# Antibody Fv substitutions against a Pseudomonas integrating conjugative element protein

The target was an integrating conjugative element protein from Pseudomonas.

Target sequence: MPVRTARMTPGTVQGRIINAPGLQPLFLVGDDETSRRWLQERGAVLKQMQAVGLVVNVATPERLAVVRSWLPDALVSPASGDELSQRLGLNHYPVLITPTAIEQ

Starting Fv, numbered sequentially along each chain: VH: EVQLVESGGGVVQPGGSLRLSCVASGFTFSNYGMNWVRQAPGKGLEWVAFVNYDGSKKYYAESVRGRFTISRDDSKNTVFLQMDSLRPEDTAIYYCAKDYYPKDIITLGIFFDHWGQGTLVTVSS VL: QSALTQPASVSGSPGQSITISCTGTSSDSRGLFGVSWYRQHPGEAPKAIIFDVSKRPSGISNRFSGSKFGNTASLTISGLQAEDEADYYCAAEILSSYGLFGGGTKVTVL

A model of the two together, with the target as the first chain:
């Protein structure tokens, strides 16, 4: 750390249908308030599908621990989202990516 | 019936150049991405290059980056591989391969549903 | 240098089942996705036998099945027949790179 994803900021994500067979469901978040609220609203669904979280903008281990506290049952790791942003045209988080969809 | 026919292979000295062609038929060429995959004698398959349906995205294996250029001409249903600064390790059969999923499906993954018969490139002094 | 590891060879007797593994070299437990498998008989171009992890193209026998767990994909051939003697390649993606082929597995029918 720090982990930075220059192409992504908090914001609105339009839903899309995709084809990514075998992809582990994953969600992308930051340490911002929009990500916190989203995790509270979507937490049960994310847990049920065993989605893995990526914190794509986080400056310190202390801030990462804060993000982990928002959904403590999920596996959450700091990671750059630059490659996914480029391949999928993603510019904003929070977002859920499944084998069949990109959703906010 | 989908057919992919490669041509342009041959024998060339190190540092030389070749241009491979792959003529496609039996499908709407402009809807699909195209790939080159090579196989050195007695070795496995190695992906070489990709061009998407409209030519706006091109990706290369690190082993050929800066030396090879993929392109397409949809008016001729043809994908090309321009190979420059050839090395002995480029010796291989070069296959043309078609992506299965058309342009209107955003796909992450690999599925080449049709392959050509290949064209042999030999780089030797 | 392949980022996907396959065994160099697997053998079986007619009628048996065999399994070929394909493992990513990354330590990322989020694993492989977009897996396909190709069979290549000597002197021929490769032919797709499995796509999207577990689906079969039209005309491919249901003796061929595919699966994936984490960073490892598997191709199973049941009811092994002499014509199954060939080289088999996996292809897949991992988060850090565009498409990759495995090194190939020679299947021998005893």
């Amino acid at each position: 750390m720090p982990v930075r994803t220059a192409r992504m900021t908090p914001g609105t994500v339009q839903g899309r249908i995709i084809n990514a067979p075998g992809l582990q469901p994953l969600f992308l978040v930051g340490d911002d308030e929009t990500s916190r609220r989203w995790l509270q609203e979507r937490g049960a669904v994310l847990k049920q599908m065993q989605a893995v979280g990526l914190v794509v903008n986080v400056a310190t281990p202390e801030r990462l621990a804060v993000v982990r506290s928002w959904l403590p049952d999920a596996l959450v790791s700091p990671a750059s989202g630059d490659e996914l942003s480029q391949r999928l045209g993603l510019n904003h988080y929070p977002v859920l990516i499944t084998p069949t969809a990109i959703e906010q | 019936e989908v057919q992919l026919v490669e041509s342009g292979g041959g024998v060339v000295q190190p540092g030389g150049s070749l241009r491979l062609s792959c003529v496609a038929s039996g499908f709407t060429f402009s809807n699909y991405g195209m790939n080159w995959v090579r196989q050195a004698p007695g070795k496995g398959l190695e992906w070489v290059a990709f061009v998407n349906y409209d030519g706006s995205k091109k990706y290369y294996a690190e082993s050929v980056r800066g030396r090879f250029t993929i392109s397409r001409d949809d008016s001729k249903n043809t994908v090309f591989l321009q190979m420059d600064s050839l090395r002995p390790e480029d010796t291989a059969i070069y296959y043309c391969a078609k992506d299965y999923y058309p342009k209107d499906i955003i796909t992450l993954g690999i599925f080449f549903d049709h392959w050509g018969q290949g064209t042999l490139v030999t780089v030797s002094s | 240098q392949s980022a996907l590891t396959q065994p160099a060879s697997v053998s079986g007797s007619p009628g048996q089942s065999i399994t070929i593994s394909c493992t990513g070299t990354s330590s990322d437990s989020r694993g492989l996705f977009g897996v396909s498998w190709y069979r290549q008989h000597p002197g021929e171009a490769p032919k797709a036998i499995i796509f999207d992890v577990s689906k079969r193209p039209s005309g491919i026998s249901n003796r061929f099945s595919g699966s994936k767990f984490g960073n490892t994909a598997s191709l199973t051939i049941s009811g092994l027949q002499a014509e199954d003697e060939a080289d088999y390649y996996c292809a897949a993606e991992i988060l850090s790179s565009y498409g990759l082929f495995g090194g190939g597995t020679k299947v021998t029918v005893l």

All structures and binding effects described here were computed, and none was measured.

## CDR-L2 and CDR-H3 at the target's Arg16–Gln24 loop

The first mutant, L:D52I, reduced predicted binding relative to the starting design. (H: and L: mark the heavy and light chains; unprefixed residues are the target's.) L:Asp52 had rested against Pro21, whereas the isoleucine mutant could not be placed reliably. Extra hydrophobicity beside the proline apparently did not make up for losing the small, polar aspartate.

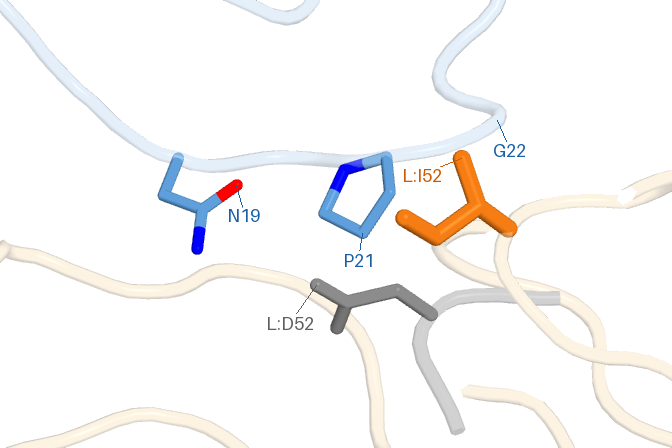
L:D52I beside Asn19, Pro21 and Gly22, with the old side chain gray, the new one orange and target residues blue. In every panel, a dashed line is a polar contact in that particular model; only those that persist from model to model count as bonds in the text.

Together, H:I106E, L:S96T and L:Y98D improved predicted binding, and this mutant became the running best. H:Glu106 kept the isoleucine's packing on Ile18 and backbone hydrogen bond with Asn19, and added packing and a salt bridge with Arg16. L:Thr96 grazed Glu83 as serine had, while L:Asp98 gave up the tyrosine's faint contact with Arg87. The charge pair was a plausible cause, though it was not tested alone.

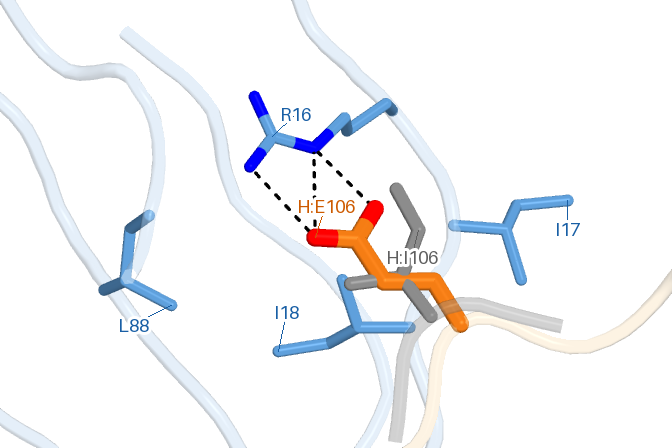
H:I106E with Arg16, Ile17, Ile18 and Leu88.

Predicted binding was greatly reduced by H:L108S with L:V53I. H:Leu108 had lain against Ala20 and Leu88 while pairing backbones with Asn19; L:Val53 had only brushed Pro21 and Gly22. No dependable pose remained, perhaps because serine was too small and polar to cover the leucine's hydrophobic patch.

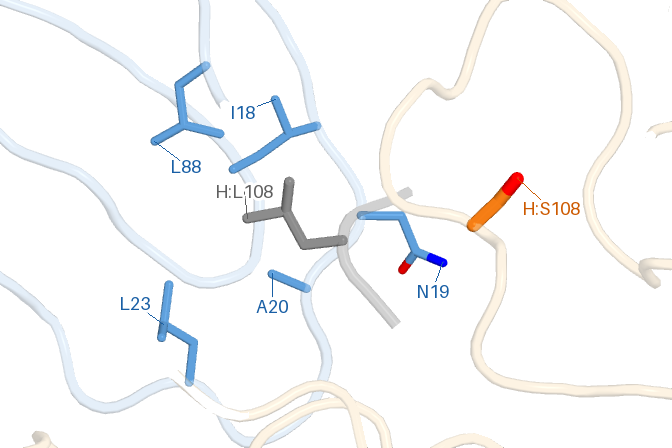
H:L108S superimposed on the earlier pose, near Asn19, Ala20 and Leu88.

Combining H:L108W with L:L32N also sharply reduced predicted binding, leaving the complex uncertain. Tryptophan may have been too bulky for the space beside Ala20 and Leu88, although the polar replacement of L:Leu32, which had skimmed Gly22, could have contributed.

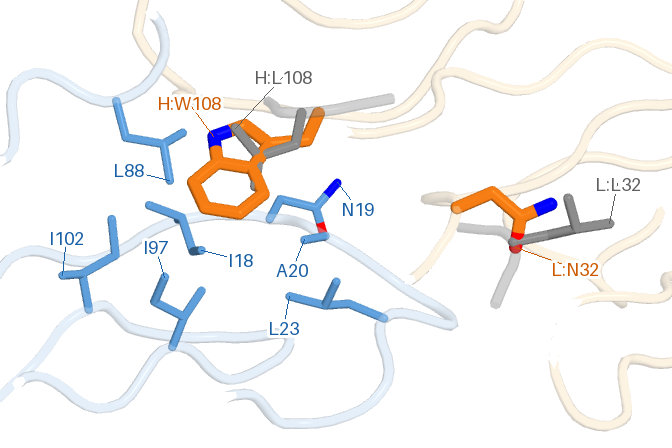
H:L108W and L:L32N, with Ile18, Ala20, Leu23 and Leu88.

The pair L:R30V and L:D52L strongly reduced predicted binding. L:Arg30 had reached Leu26 and Leu54, a span probably beyond valine, and the aspartate at Pro21 again gave way to a hydrophobic residue. The mutant had no well-defined position on the target.

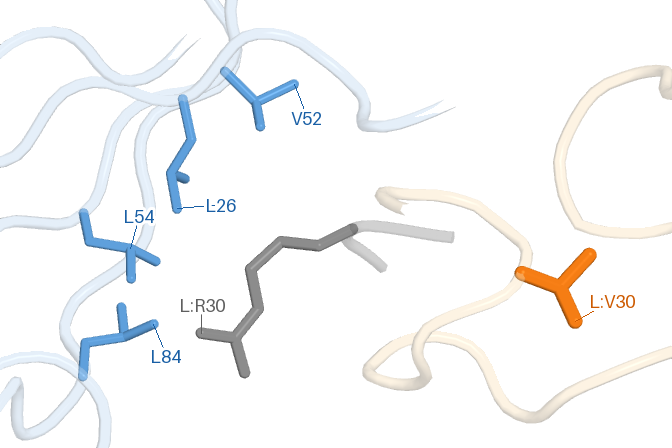
L:R30V overlaid on the earlier pose, near Leu26, Leu54 and Leu84.

With H:Y101S and L:T96N, predicted binding was reduced. H:Ser101 lost the tyrosine's marginal contact with Asn19. L:Asn96 brushed Ser80, Glu83, Leu84 and Arg87, where threonine had brushed only Glu83, but formed nothing firm. These faint changes did not clearly explain the result.

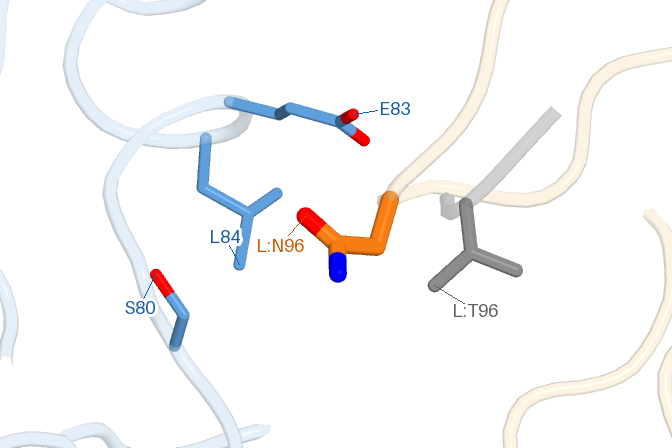
L:T96N near Ser80, Glu83 and Leu84, with the earlier binder overlaid on the new pose.

The mutant carrying H:E106H, H:L108Q and L:S97T had much reduced predicted binding. Histidine removed the negative charge facing Arg16, glutamine put a polar group at the Ala20–Leu88 patch, and threonine added a branch where L:Ser97 had grazed Arg87. Any of these might have accounted for the lack of a credible pose.

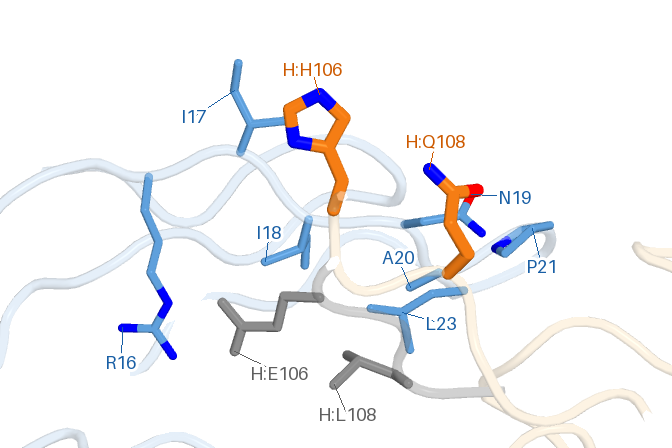
H:E106H and H:L108Q superimposed on the earlier pose, along Arg16 to Pro21.

## CDR-L1 and neighboring loops around Asn19 and Pro21

On its own, L:L32I improved predicted binding and was carried into the running best. Isoleucine made the same glancing contact with Gly22 as leucine, but H:Thr107 gained a hydrogen bond to the Asn19 backbone. The benefit may therefore have been indirect, through a small adjustment in how the loops sat.

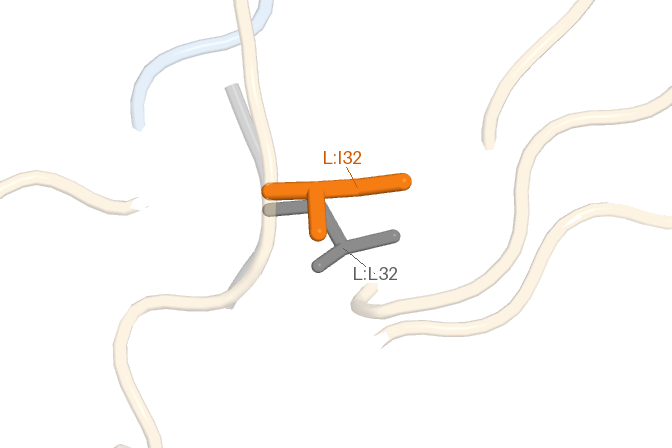
L:L32I, with no target residue near enough to be drawn.

Predicted binding was heavily reduced by H:G109K, L:G34F and L:I94W, and the model could not settle on a complex. H:Gly109 had lain at the edge of Asn19, while the backbones of L:Gly34 and L:Ile94 had hydrogen-bonded to Pro21 and Arg87, respectively. Larger side chains at all these sites could have crowded the interface.

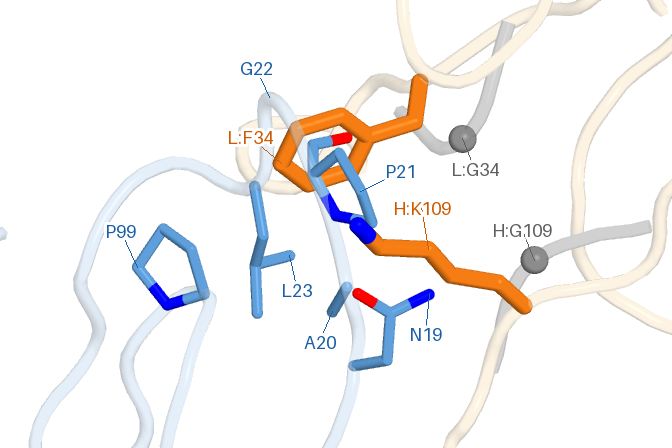
L:G34F and H:G109K overlaid on the earlier pose, beside Asn19 to Leu23.

Introducing H:T107L with L:L95M greatly reduced predicted binding. H:Thr107 had hydrogen-bonded to Asn19, and leucine lacked its hydroxyl. L:Leu95 had packed on Leu84 and bonded to Arg87 through its backbone, an arrangement the more flexible methionine may have loosened. The pose became too uncertain to separate these effects.

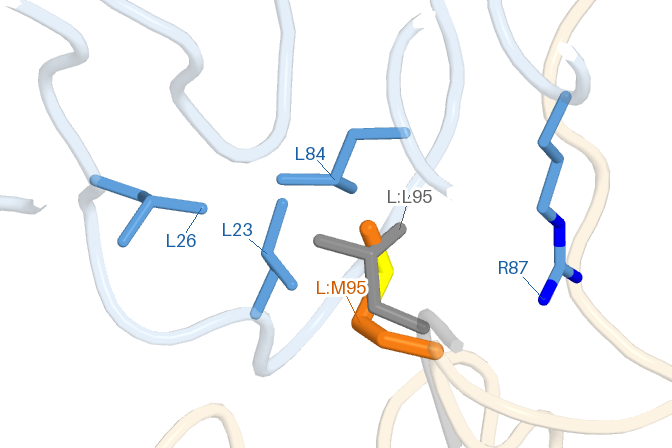
L:L95M among Leu23, Leu26, Leu84 and Arg87.

The substitutions L:G31L and L:G34M improved predicted binding, giving a new running best. L:Leu31 just reached Gln24, where glycine had made no lasting contact. L:Met34 preserved the backbone bond with Pro21 and added packing on Ala20 and Pro21, suggesting room for a flexible hydrophobic side chain. The improvement came despite lost packing of L:Arg30 on Leu26 and L:Val53 on Pro21.

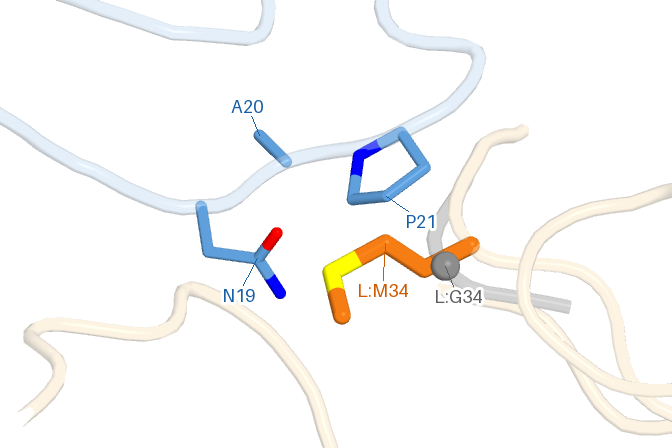
L:G34M against Asn19, Ala20 and Pro21.

## CDR-L3 at the target's Glu83–Leu88 helix

The single substitution L:L95P caused a large reduction in predicted binding, with no reliable pose. In the running best, L:Leu95 had bridged Leu23 and Leu84 and hydrogen-bonded to Arg87 through its backbone. Proline probably both shortened that hydrophobic reach and distorted the loop.

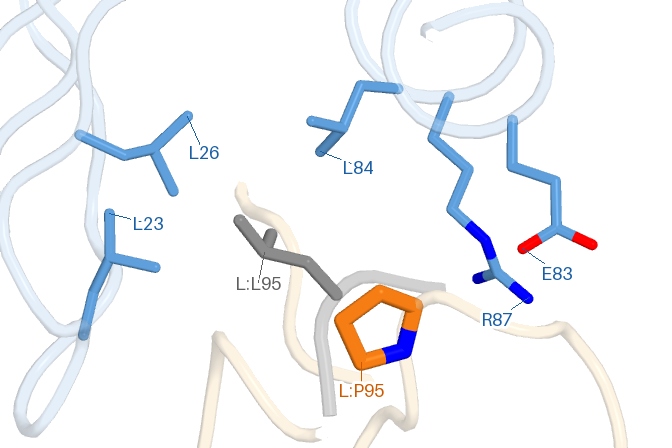
L:L95P with Leu23, Leu84 and Arg87.

Predicted binding was again sharply reduced when L:D52L was paired with L:S97G, and the placement of the Fv was unresolved. Glycine may have loosened the L:Ser97 backbone, which had bonded to Arg87. However, replacing the aspartate beside Pro21 had already been unfavorable on its own with isoleucine.

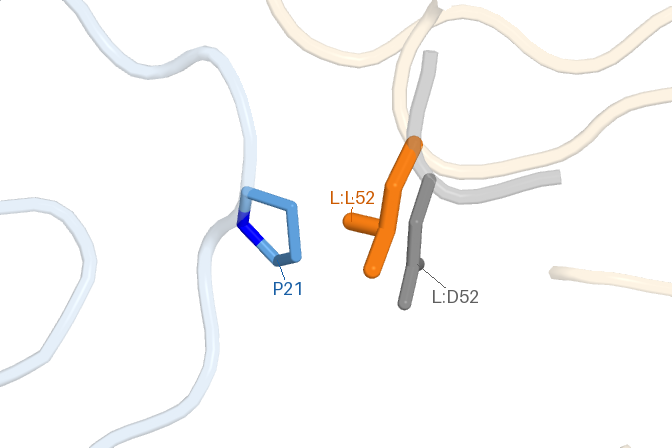
L:D52L superimposed on the earlier pose, next to Pro21.

For L:I94V with L:S97D, predicted binding was greatly reduced. Both original residues had offered backbone hydrogen bonds to Arg87, and the mutant yielded no trustworthy complex. An acid near that arginine was evidently no guarantee of a salt bridge, perhaps because the loop's shape mattered more.

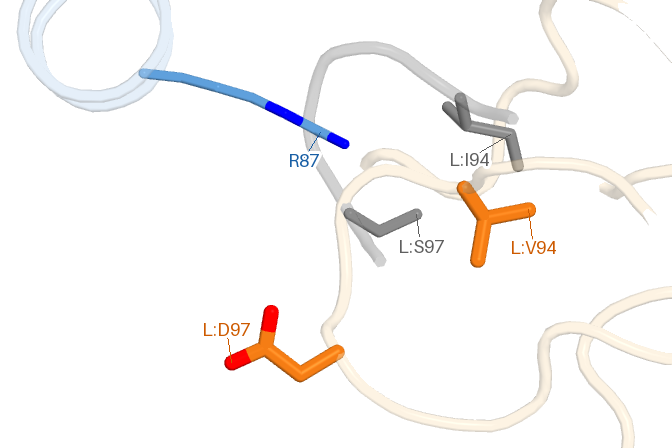
L:S97D and L:I94V overlaid on the earlier pose, near Arg87.

H:L108F combined with L:I94R strongly reduced predicted binding. H:Phe108 retained Ile18, Leu88 and the Asn19 backbone bond, but traded Ala20 for Arg87. L:Arg94 made no stable contact, and the backbone bonds to Arg87 from L:Ile94, L:Leu95 and L:Ser97 disappeared. L:Leu95 also left Leu23, although L:Arg30 regained Leu26. Charge repulsion or crowding by the ring may have displaced CDR-L3.

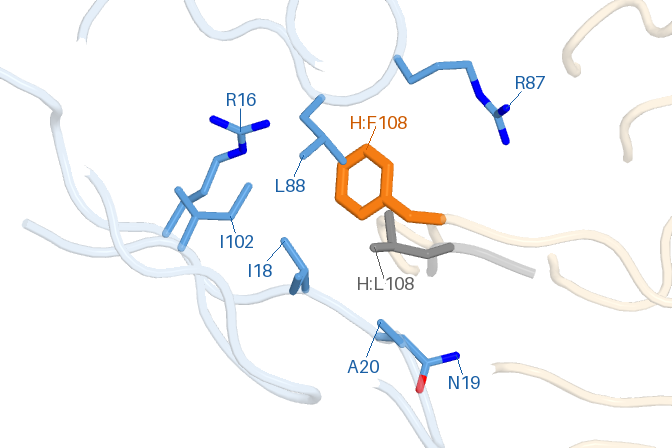
H:L108F among Ile18, Asn19, Ala20, Arg87 and Leu88.

## CDR-L1 and the heavy-chain loops

A large reduction in predicted binding followed H:T107Y, L:R30Y and L:F33W. H:Tyr107 packed on Asn19 without the threonine's hydrogen bonds. L:Tyr30 packed on Leu84 and bonded to the Ser80 backbone, where arginine had merely grazed Leu54. L:Trp33 kept the phenylalanine's contacts with Ala20, Gly22 and Leu23 and extended to Arg87. Meanwhile, L:Leu95 left Leu23, and both it and L:Ser97 lost their bonds to Arg87, possibly because the larger indole intruded.

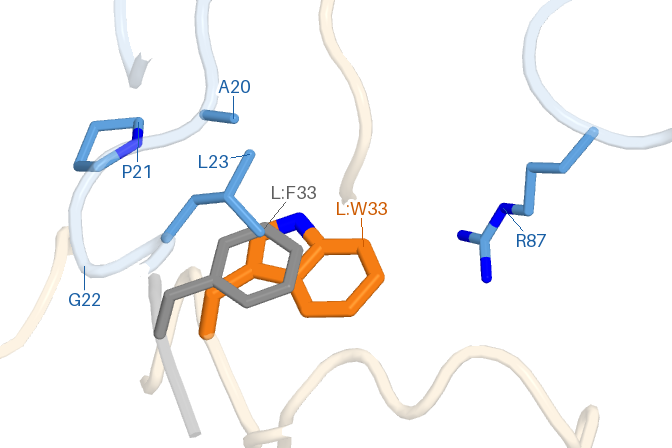
L:F33W beside Ala20, Gly22, Leu23 and Arg87.

With H:E106T and L:F33G, predicted binding was much reduced and the Fv shifted. H:Thr106 packed on Ile18 and Leu88 but lost the Arg16 salt bridge and Asn19 backbone bond. L:Gly33 kept only a trace of contact with Leu23. H:Leu108 moved from Ile18 toward Leu23, Leu84 and Arg87, and both it and H:Thr107 lost hydrogen bonds with Asn19. The acid and the aromatic ring had probably helped hold the interface in register.

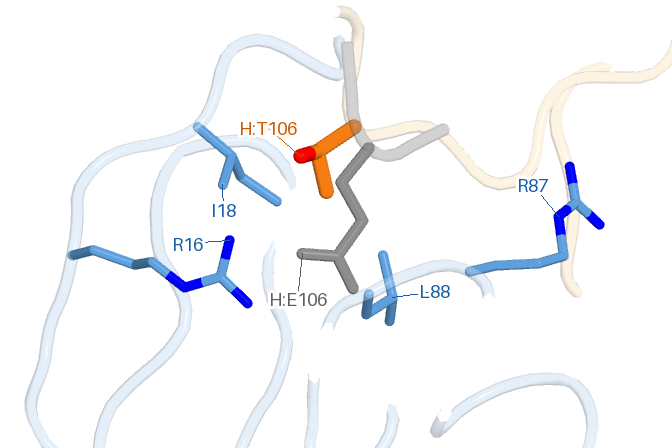
H:E106T near Arg16, Ile18 and Leu88, with the earlier binder overlaid on the new pose.

Pairing H:N31D with L:R30Y improved predicted binding, and both entered the running best. H:Asp31, like the asparagine before it, had no persistent target contact. L:Tyr30 replaced the arginine's slight touch on Leu54 with packing on Leu54 and Leu84, though L:Ile94 lost its bond to Arg87. The ring plausibly suited this hydrophobic surface, suggesting that the earlier L:R30Y mutant had suffered from its other substitutions.

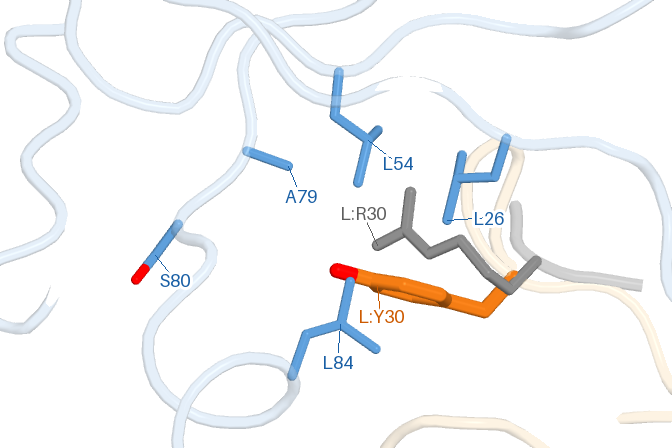
L:R30Y with Leu26, Leu54, Ser80 and Leu84.

## The complete interface

The best design overall carried H:N31D, H:I106E, L:R30Y, L:G31L, L:L32I, L:G34M, L:S96T and L:Y98D. Its predicted binding was greatly improved over the start, and its interface was modelled with confidence.

Final Fv: VH: EVQLVESGGGVVQPGGSLRLSCVASGFTFSDYGMNWVRQAPGKGLEWVAFVNYDGSKKYYAESVRGRFTISRDDSKNTVFLQMDSLRPEDTAIYYCAKDYYPKDIETLGIFFDHWGQGTLVTVSS VL: QSALTQPASVSGSPGQSITISCTGTSSDSYLIFMVSWYRQHPGEAPKAIIFDVSKRPSGISNRFSGSKFGNTASLTISGLQAEDEADYYCAAEILTSDGLFGGGTKVTVL

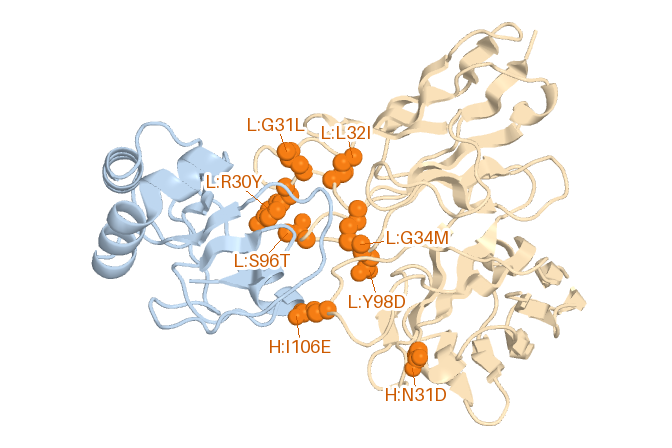
The whole final complex, with the target pale blue, the binder pale orange and side chains that differ from the start as orange spheres.

The predictions favored gripping the target's Arg16–Gln24 loop with both chains. CDR-H3 supplied an acid for Arg16 (H:Glu106), a small hydroxyl residue for Asn19 (H:Thr107) and a medium aliphatic side chain for Ile18, Ala20 and Leu88 (H:Leu108). The light chain supplied an aromatic ring over Gly22 and Leu23 (L:Phe33), a flexible hydrophobic residue and an aspartate at Pro21 (L:Met34 and L:Asp52), and a hydrogen bond to Gly22 (L:Lys68). Beside them, L:Leu31 packed on Gln24, and isoleucine was preferred to leucine at L:32.

Around the helix, the models favored hydrophobic cover of Leu84 by L:Tyr30 and L:Leu95, packing by L:Thr96, and a CDR-L3 backbone shaped to hydrogen-bond with Arg87.

The clearest changes to avoid were isoleucine at L:52 and proline at L:95, each tested alone. The predictions also argued against leucine at L:52 and against replacing H:Glu106, H:Thr107, H:Leu108, L:Phe33, L:Ile94 or L:Ser97, although that evidence came only from combined substitutions.